A phenylalanine on one of the target's helices offers a binder a broad aromatic face to lean against. It belongs to a MaoC family dehydratase N-terminal domain-containing protein from Streptomyces, and a 94-residue minibinder was modelled against it. All structures and outcomes here come from prediction rather than measurement, and real binding may differ.

Target sequence: MPRKEIVGYQLPGFSVVVERDPLRFFARTIGDLRPVCHEPAAAHAAGYPDLLVPPTYLFSLEMRRPDAYRALALLGANLRSALHAGETFTYHRQCFAGDRLDFDLKITDYTEKREGKLGLLQRTATVTRLGKPVAELTNVLAVKWDGAA

Starting binder: GYSDSLYKIIIEVLAFLFPPEYSSYKKPQDIENLFDKEGEILKLIEKLEKDLKKAKTEDEKVKAYQKFMKDMKEFLKKNKIKVEYEKNKYKILQ

In silico complex, binder last:
């Protein structure tokens, strides 16, 4: 398959329920110590139904899908030769612990640099809750192609 | 194998490297610079993996990730690889 034909490939839908403890761990690790991300009582006092999902956490959730790198496999890429090179977030709604989030991931662009030695694979996830938009996540993977033996 | 474990670490760390405001990929040249330094990046990731394997508590895991974030930020600065943060509008819906 010519590599550029991967554009438009749609992965199966993936869903996850946001859990408090992994959310707390992520928030602590990035230094987001706001009580609304850690203490249900503080979240409730702020008018939230539960812990507020901190920014960027949605990418961590998206990558929990078991088939996150199926597009690389289809291209014959070695996962050891791929690096994350960027992530863009567009937010529409806040989300909270207890929410069930639905992720739809699609390959949206593919380009090459360095005479085909470097592939740039763009993947876009649409995140919804009960059919309503929460966010879009656009990821770029840098794929190394010159590792032939 | 090794690449699967390293891959999971990379994914989680990219979420940590992009602070809460916004992040975006802005310049193709920065990606090419990153590609040129892949070996150095893999060494940082391998160190994180070792630190996580040794970590027995959640606090130790947090510190391991935070050390990696610091080391990765220093690496990016040293190599003049820019991570641009683009402010995206929150749309707050009732």
């Amino acid at each position: 398959m010519p590599r550029k034909e991967i554009v438009g490939y749609q992965l199966p839908g993936f869903s996850v329920v946001v859990e408090r403890d992994p959310l707390r761990f992520f928030a602590r690790t990035i230094g987001d110590l706001r009580p609304v991300c850690h203490e249900p009582a503080a979240a409730h006092a702020a008018g939230y139904p539960d812990l507020l999902v901190p920014p960027t956490y949605l990418f961590s959730l998206e990558m929990r899908r078991p088939d996150a790198y199926r597009a690389l496999a289809l291209l014959g890429a070695n996962l050891r030769s791929a690096l994350h090179a960027g992530e863009t977030f567009t937010y529409h709604r806040q989300c909270f612990a207890g929410d069930r989030l639905d992720f739809d991931l699609k390959i949206t662009d593919y380009t090459e640099k360095r005479e085909g030695k470097l592939g740039l694979l763009q993947r876009t996830a649409t995140v919804t809750r009960l059919g309503k938009p929460v966010a879009e996540l656009t990821n770029v993977l840098a794929v190394k192609w010159d590792g032939a033996a | 194998g090794y690449s699967d474990s390293l891959y999971k670490i990379i994914i989680e760390v990219l979420a940590f490297l992009f602070p809460p405001e916004y992040s975006s990929y802005k310049k193709p040249q920065d990606i090419e610079n990153l590609f040129d330094k892949e070996g150095e990046i893999l060494k940082l990731i391998e160190k994180l993996e070792k630190d996580l394997k040794k970590a027995k508590t959640e606090d130790e895991k947090v510190k391991a990730y935070q050390k990696f974030m610091k080391d990765m930020k220093e690496f990016l600065k040293k190599n003049k690889i820019k991570v641009e943060y683009e402010k995206n509008k929150y749309k707050i819906l009732q």

That phenylalanine, F25, lay under the binder's third helix along with target R28 and T29. The binder's first helix met target F26, F59 and M63, its short strand ran near target E87, and its second helix covered target L83 and A85.

The first trial made the binder swaps S24T and K91Q. S24 had only grazed target E87 and T88, and K91 had brushed target Y91 through R93. Predicted affinity was essentially unchanged, so the starting design remained the current lead. T24 touched as lightly as the serine and Q91 found no lasting partner, suggesting that neither position bore much load.

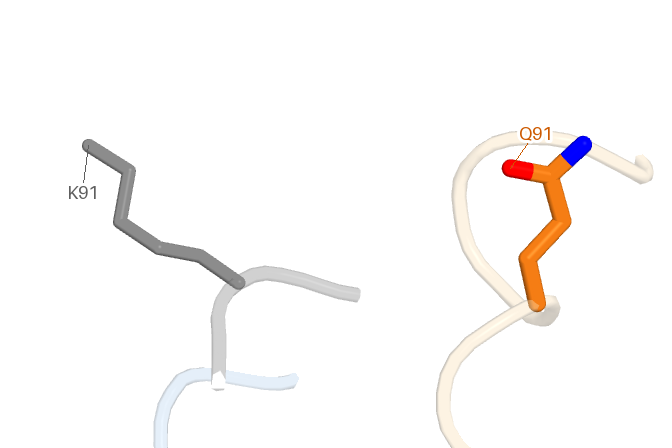
K91Q, with the old side chain in gray and the new in orange; target residues, blue in these close-ups, are too distant to appear. Only one of the repeated predictions is pictured each time, with dashes for its possible hydrogen bonds; the description keeps to bonds found in a majority of the models.

Trial 2 paired E58H with Q66M in the third helix. E58 had rested on target F25 and formed a salt bridge with R28, while Q66 hydrogen-bonded to the target backbone at R28 and T29. The pair was predicted to weaken binding and was dropped. H58 kept F25 without the salt bridge, and M66 hardly reached T29. Methionine cannot replace an amide's hydrogen bonds, which may explain part of the loss.

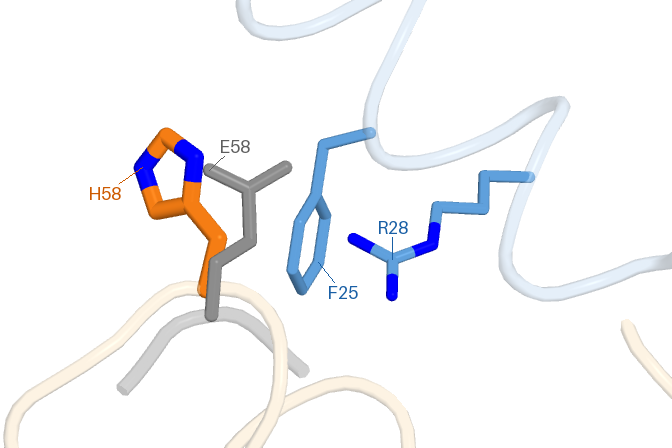
E58H beside target F25 and R28.

In trial 3, S24T returned with L93K, which replaced a leucine lying against target R93. The predicted effect was neutral, and the current lead stood. The binder shifted, leaving T24 skimming target T88 and F89 and K93 skimming H92. The leucine's contact appeared dispensable.

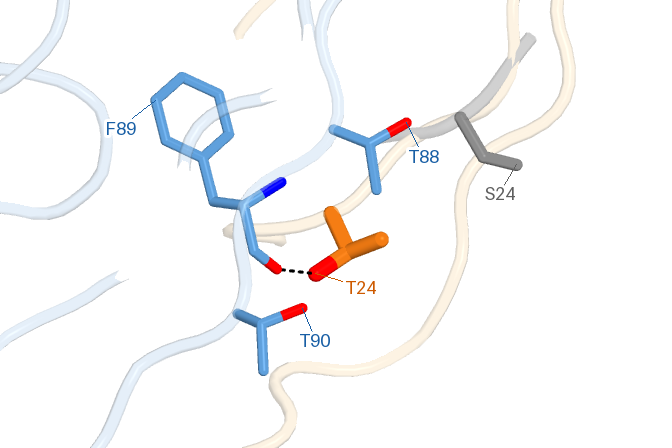
S24T near target T88, F89 and T90.

S23K and Y90M came next. S23 had hydrogen-bonded to the backbone of target E87, and Y90 had leaned on target Y91. Predicted binding held level, and neither swap was kept. K23 made only glancing contact, while M90 still covered Y91, so an aromatic ring seemed optional there. Binder E58 also lost its salt bridge to target R28, casting doubt on that bridge's importance.

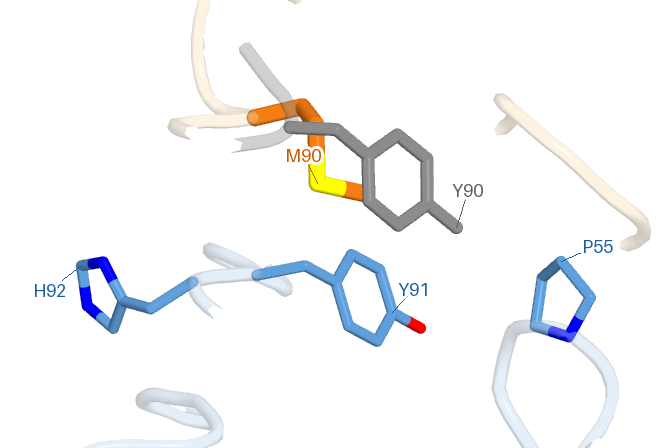
Y90M with target P55, Y91 and H92.

Trial 5 changed two loop residues through K26L and N88D. K26 had no settled partner, whereas N88 hydrogen-bonded to the backbone of target F89. These swaps were predicted to strengthen binding, and the design became the current lead. The binder repositioned, with L26 against target A85 and their backbones hydrogen-bonded. Binder S24 gained a similar backbone bond to target E87, while D88 lost touch with the target and binder D36 lost its salt bridge to target R114. Better pairing along the target's strand plausibly outweighed the losses, though neither swap was tested alone.

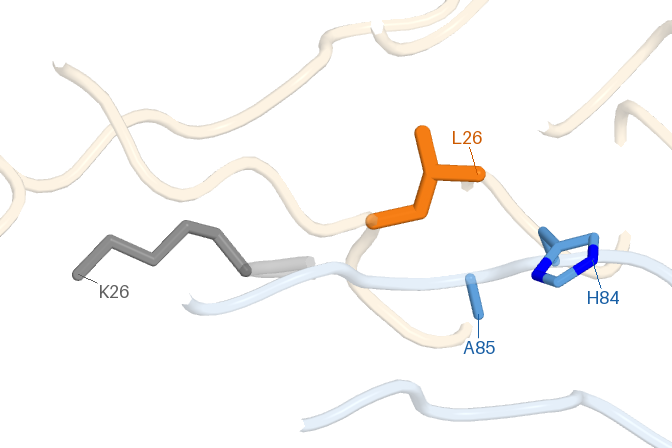
K26L next to target H84 and A85.

D4E and L34F were then tried on that design. D4 had been at the fringe of target Y69 and L79, and L34 sat on target L83. Affinity was expected to stay about the same, so the current lead was retained. In a shifted pose, E4 had no consistent contact and F34 still sat on L83. The larger ring apparently fitted without adding much.

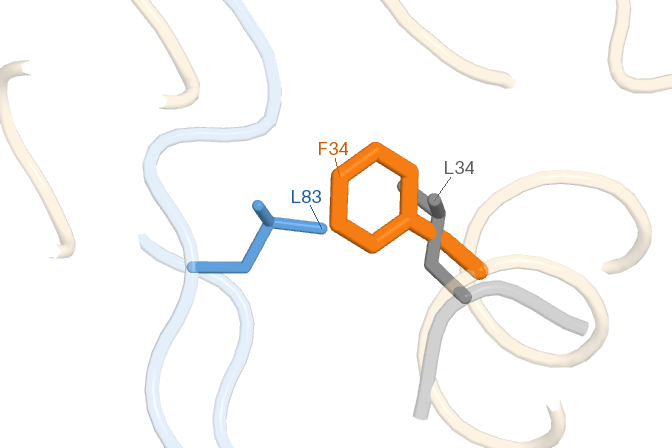
L34F against target L83.

Trial 7 combined P20D with M69R. P20 had lain against target P55, while M69 had no stable contact in the current lead. Predicted affinity was higher, and both swaps were carried forward in a new current lead. D20 gave up P55, but R69 lay on target I30 and hydrogen-bonded to the T29 backbone, a bond that binder Q66 lost. Binder E12, A15 and P19 also gained contacts with target F59, T56 and I30, respectively. Arginine's long, hydrogen-donating side chain suits an exposed carbonyl near a helix end, although removing the proline may equally have let the neighboring residues settle.

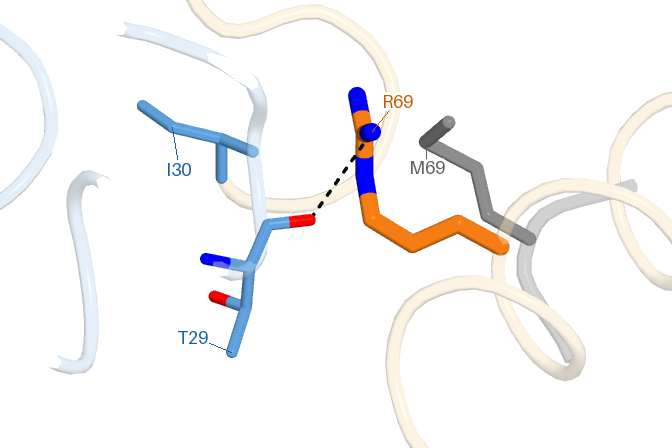
M69R alongside target T29 and I30.

L14V and F35I made up trial 8. L14 had touched target H84, and F35 had spread across target S81, A82, L83, A142 and K144. The predicted effect was negative, and the pair was discarded. V14 kept H84, while I35 held L83 and K144 and reached L118 but left the rest of the patch. The binder also moved, breaking the hydrogen bonds from its A15 and Y22 to target T56 and F89. The smaller, branched side chains probably filled the interface less well.

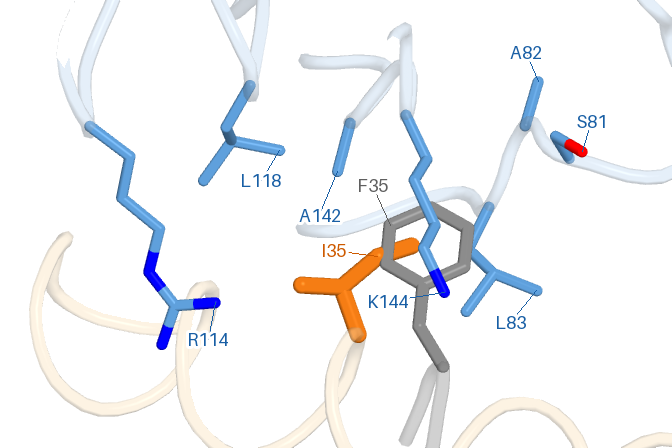
F35I among target S81, A82, L83, L118, A142 and K144.

Trial 9 introduced F16Y and K61R, where F16 had nestled against target T29 and I30 and K61 had lain across target F25. This was expected to reduce affinity, so the current lead stayed. R61 preserved the F25 contact, but Y16 traded its partners for target F26, and binder E12 came off target F59. The added hydroxyl may have been awkward in this largely nonpolar spot, though the arginine could also have contributed.

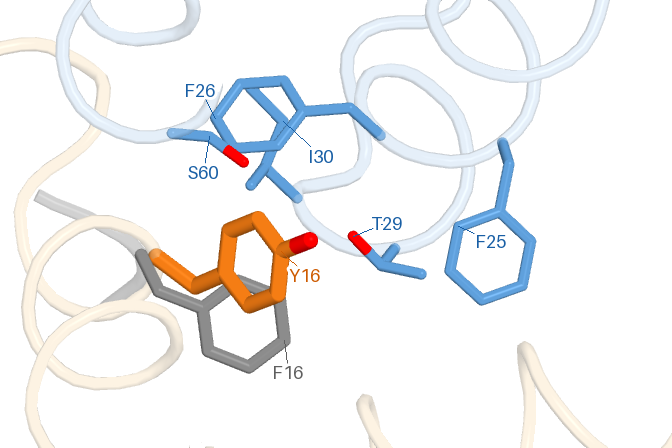
F16Y with target F25, F26, T29 and I30.

In trial 10, L34F, again replacing the leucine on target L83, accompanied Y65G, which removed a ring resting on target F25 and T29. The swaps were predicted to diminish binding and were not adopted. F34 kept L83, but G65 scarcely met T29, binder V62 lost T29, and binder R69 moved its hydrogen bond to target I30. Because L34F had been tolerated in an earlier pairing, glycine was the likelier cause, as it both removes surface and tends to loosen a helix.

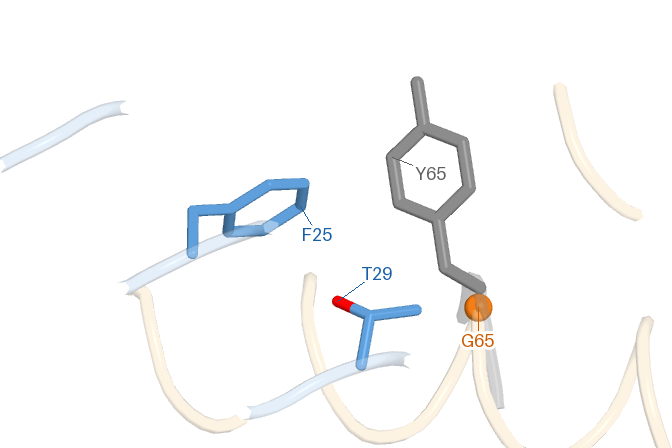
Y65G opposite target F25 and T29.

P28F and E58M followed. P28 had lightly touched target K113, R114 and L118, and by now E58 only rested on target F25. Predicted affinity was lower, leaving the current lead in place. Yet F28 pressed against target K113, R114, L118 and L120, and M58 kept F25, so the contacts did not explain the result. Both trials that replaced E58 had fared worse, but each included another swap.

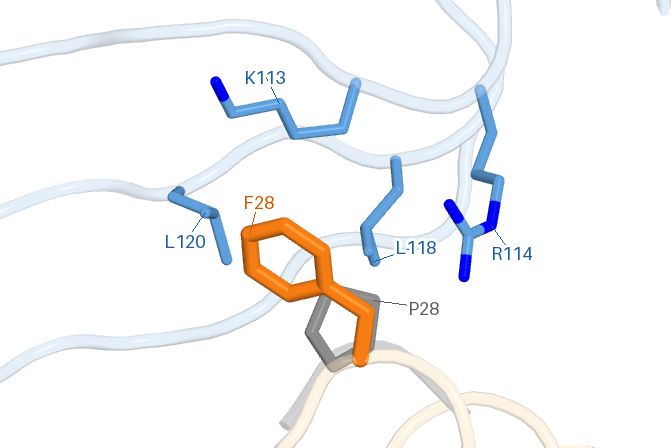
P28F facing target K113, R114, L118 and L120.

Trial 12 revisited F35I, this time with D59E. F35 had covered the target patch around L83 and A142, and D59 had formed a salt bridge with target R28. The combination was predicted to weaken binding and was set aside. I35 again lost target S81, A82 and A142, while E59 barely met R28 despite keeping the charge. The repeated pattern suggested that position 35 favors a broad ring, although the lost salt bridge may have mattered too.

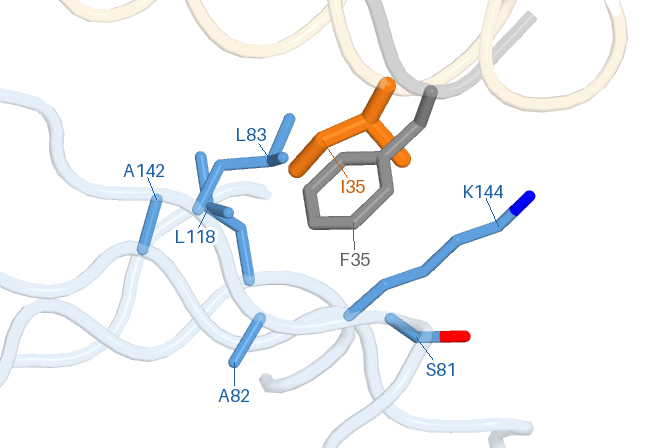
F35I beside target S81, A82, L83, A142 and K144.

A15L and Q29Y were tested in trial 13. A15 had tucked against target F59 and F89, its backbone hydrogen-bonded to T56, whereas Q29 only brushed target R114. The predicted effect was negative, and the current lead was kept. Y29 remained peripheral. L15 contacted target F26, T56, F59 and S60, but its hydrogen bond was gone, as were binder Y22's backbone bond to target F89 and binder F16's contact with target I30. Leucine probably crowded a space better suited to alanine.

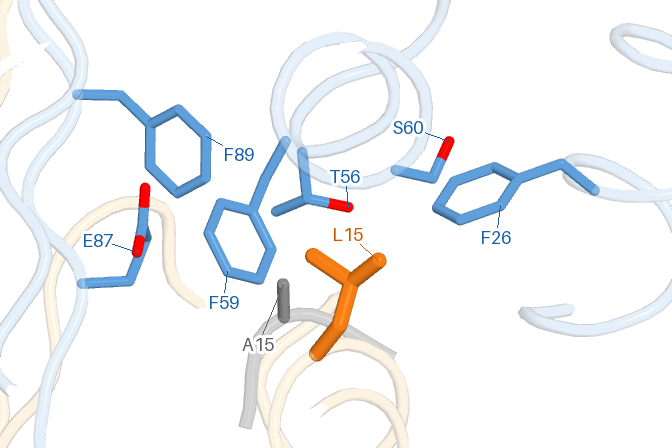
A15L amid target F26, T56, F59, S60 and F89.

Trial 14 brought S23V and I31L. S23 had hydrogen-bonded to target T88, and I31 had fitted against target A85, L118 and A142. The pair was expected to reduce affinity and was not retained. V23 still touched T88 but had no hydroxyl to bond with it, L31 lost L118, and binder A15 lost its bond to target T56. Since S23K had been tolerated in an earlier pose, the serine's importance remained uncertain, and the altered shape at position 31 may have counted as much.

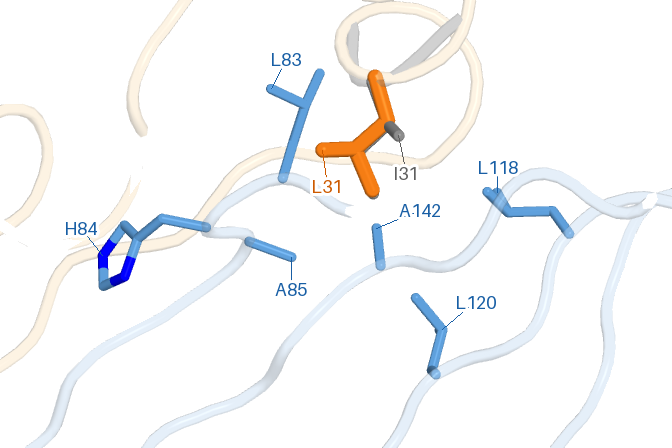
I31L near target A85, L118 and A142.

Trial 15 joined I11Y with Y25L. I11 had contacted target Y69 and L141, with a backbone hydrogen bond to H84, while Y25 just skimmed target A85 and G86. Predicted affinity came out lower, and the swaps were dropped. L25 stayed marginal, and Y11 merely leaned on H84, without the isoleucine's other interactions. Binder R69 also lost its bond to target T29. Tyrosine was perhaps too bulky for the isoleucine's niche.

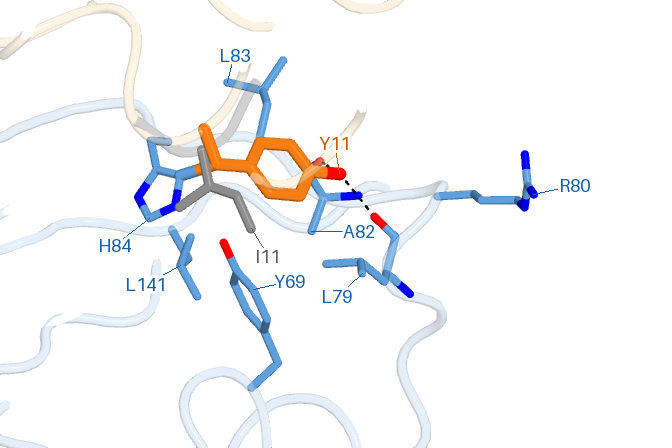
I11Y with target Y69, H84 and L141.

The best design overall came from trial 7 and carried K26L, N88D, P20D and M69R. Its predicted affinity was far higher than the starting binder's, and its interface was modelled with confidence.

Final binder: GYSDSLYKIIIEVLAFLFPDEYSSYLKPQDIENLFDKEGEILKLIEKLEKDLKKAKTEDEKVKAYQKFRKDMKEFLKKNKIKVEYEKDKYKILQ

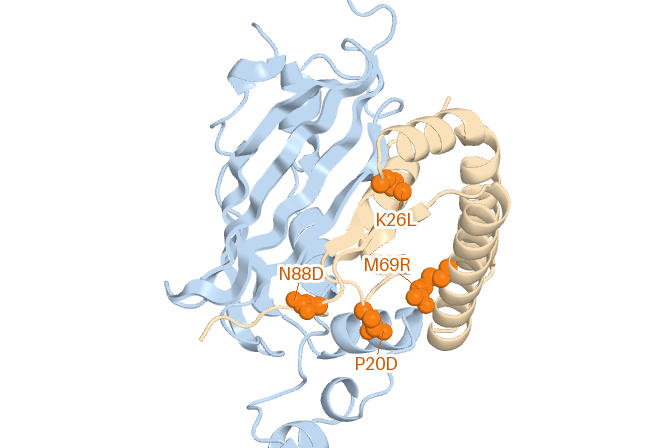
The final complex, with the target pale blue, the binder pale orange and the side chains that differ from the start as orange spheres.

For this target, the predictions favor a binder that pairs its backbone with the strand at target A85, E87 and F89 and fits nonpolar side chains on either side. With every swap made in a pair, the individual preferences remain inferences. They point to isoleucine at binder position 11, a small residue at 15, phenylalanine at 16 against target T29 and I30, and leucine at 26 by target A85. In the second helix they favor isoleucine at 31 and a broad aromatic ring at 35 over the target's L83 patch. The third helix seems to need a ring at 65 on target F25, aspartate at 59 for target R28, and hydrogen-bond donors at 66 and 69 for the backbone of target R28 and T29.

The predictions argue against adding bulk at binder positions 11 and 15, trimming the rings at 35 and 65, and assuming that extra contact, as at 28, brings tighter binding. Binder positions 4, 24, 34, 90, 91 and 93 appeared more forgiving of the swaps tried.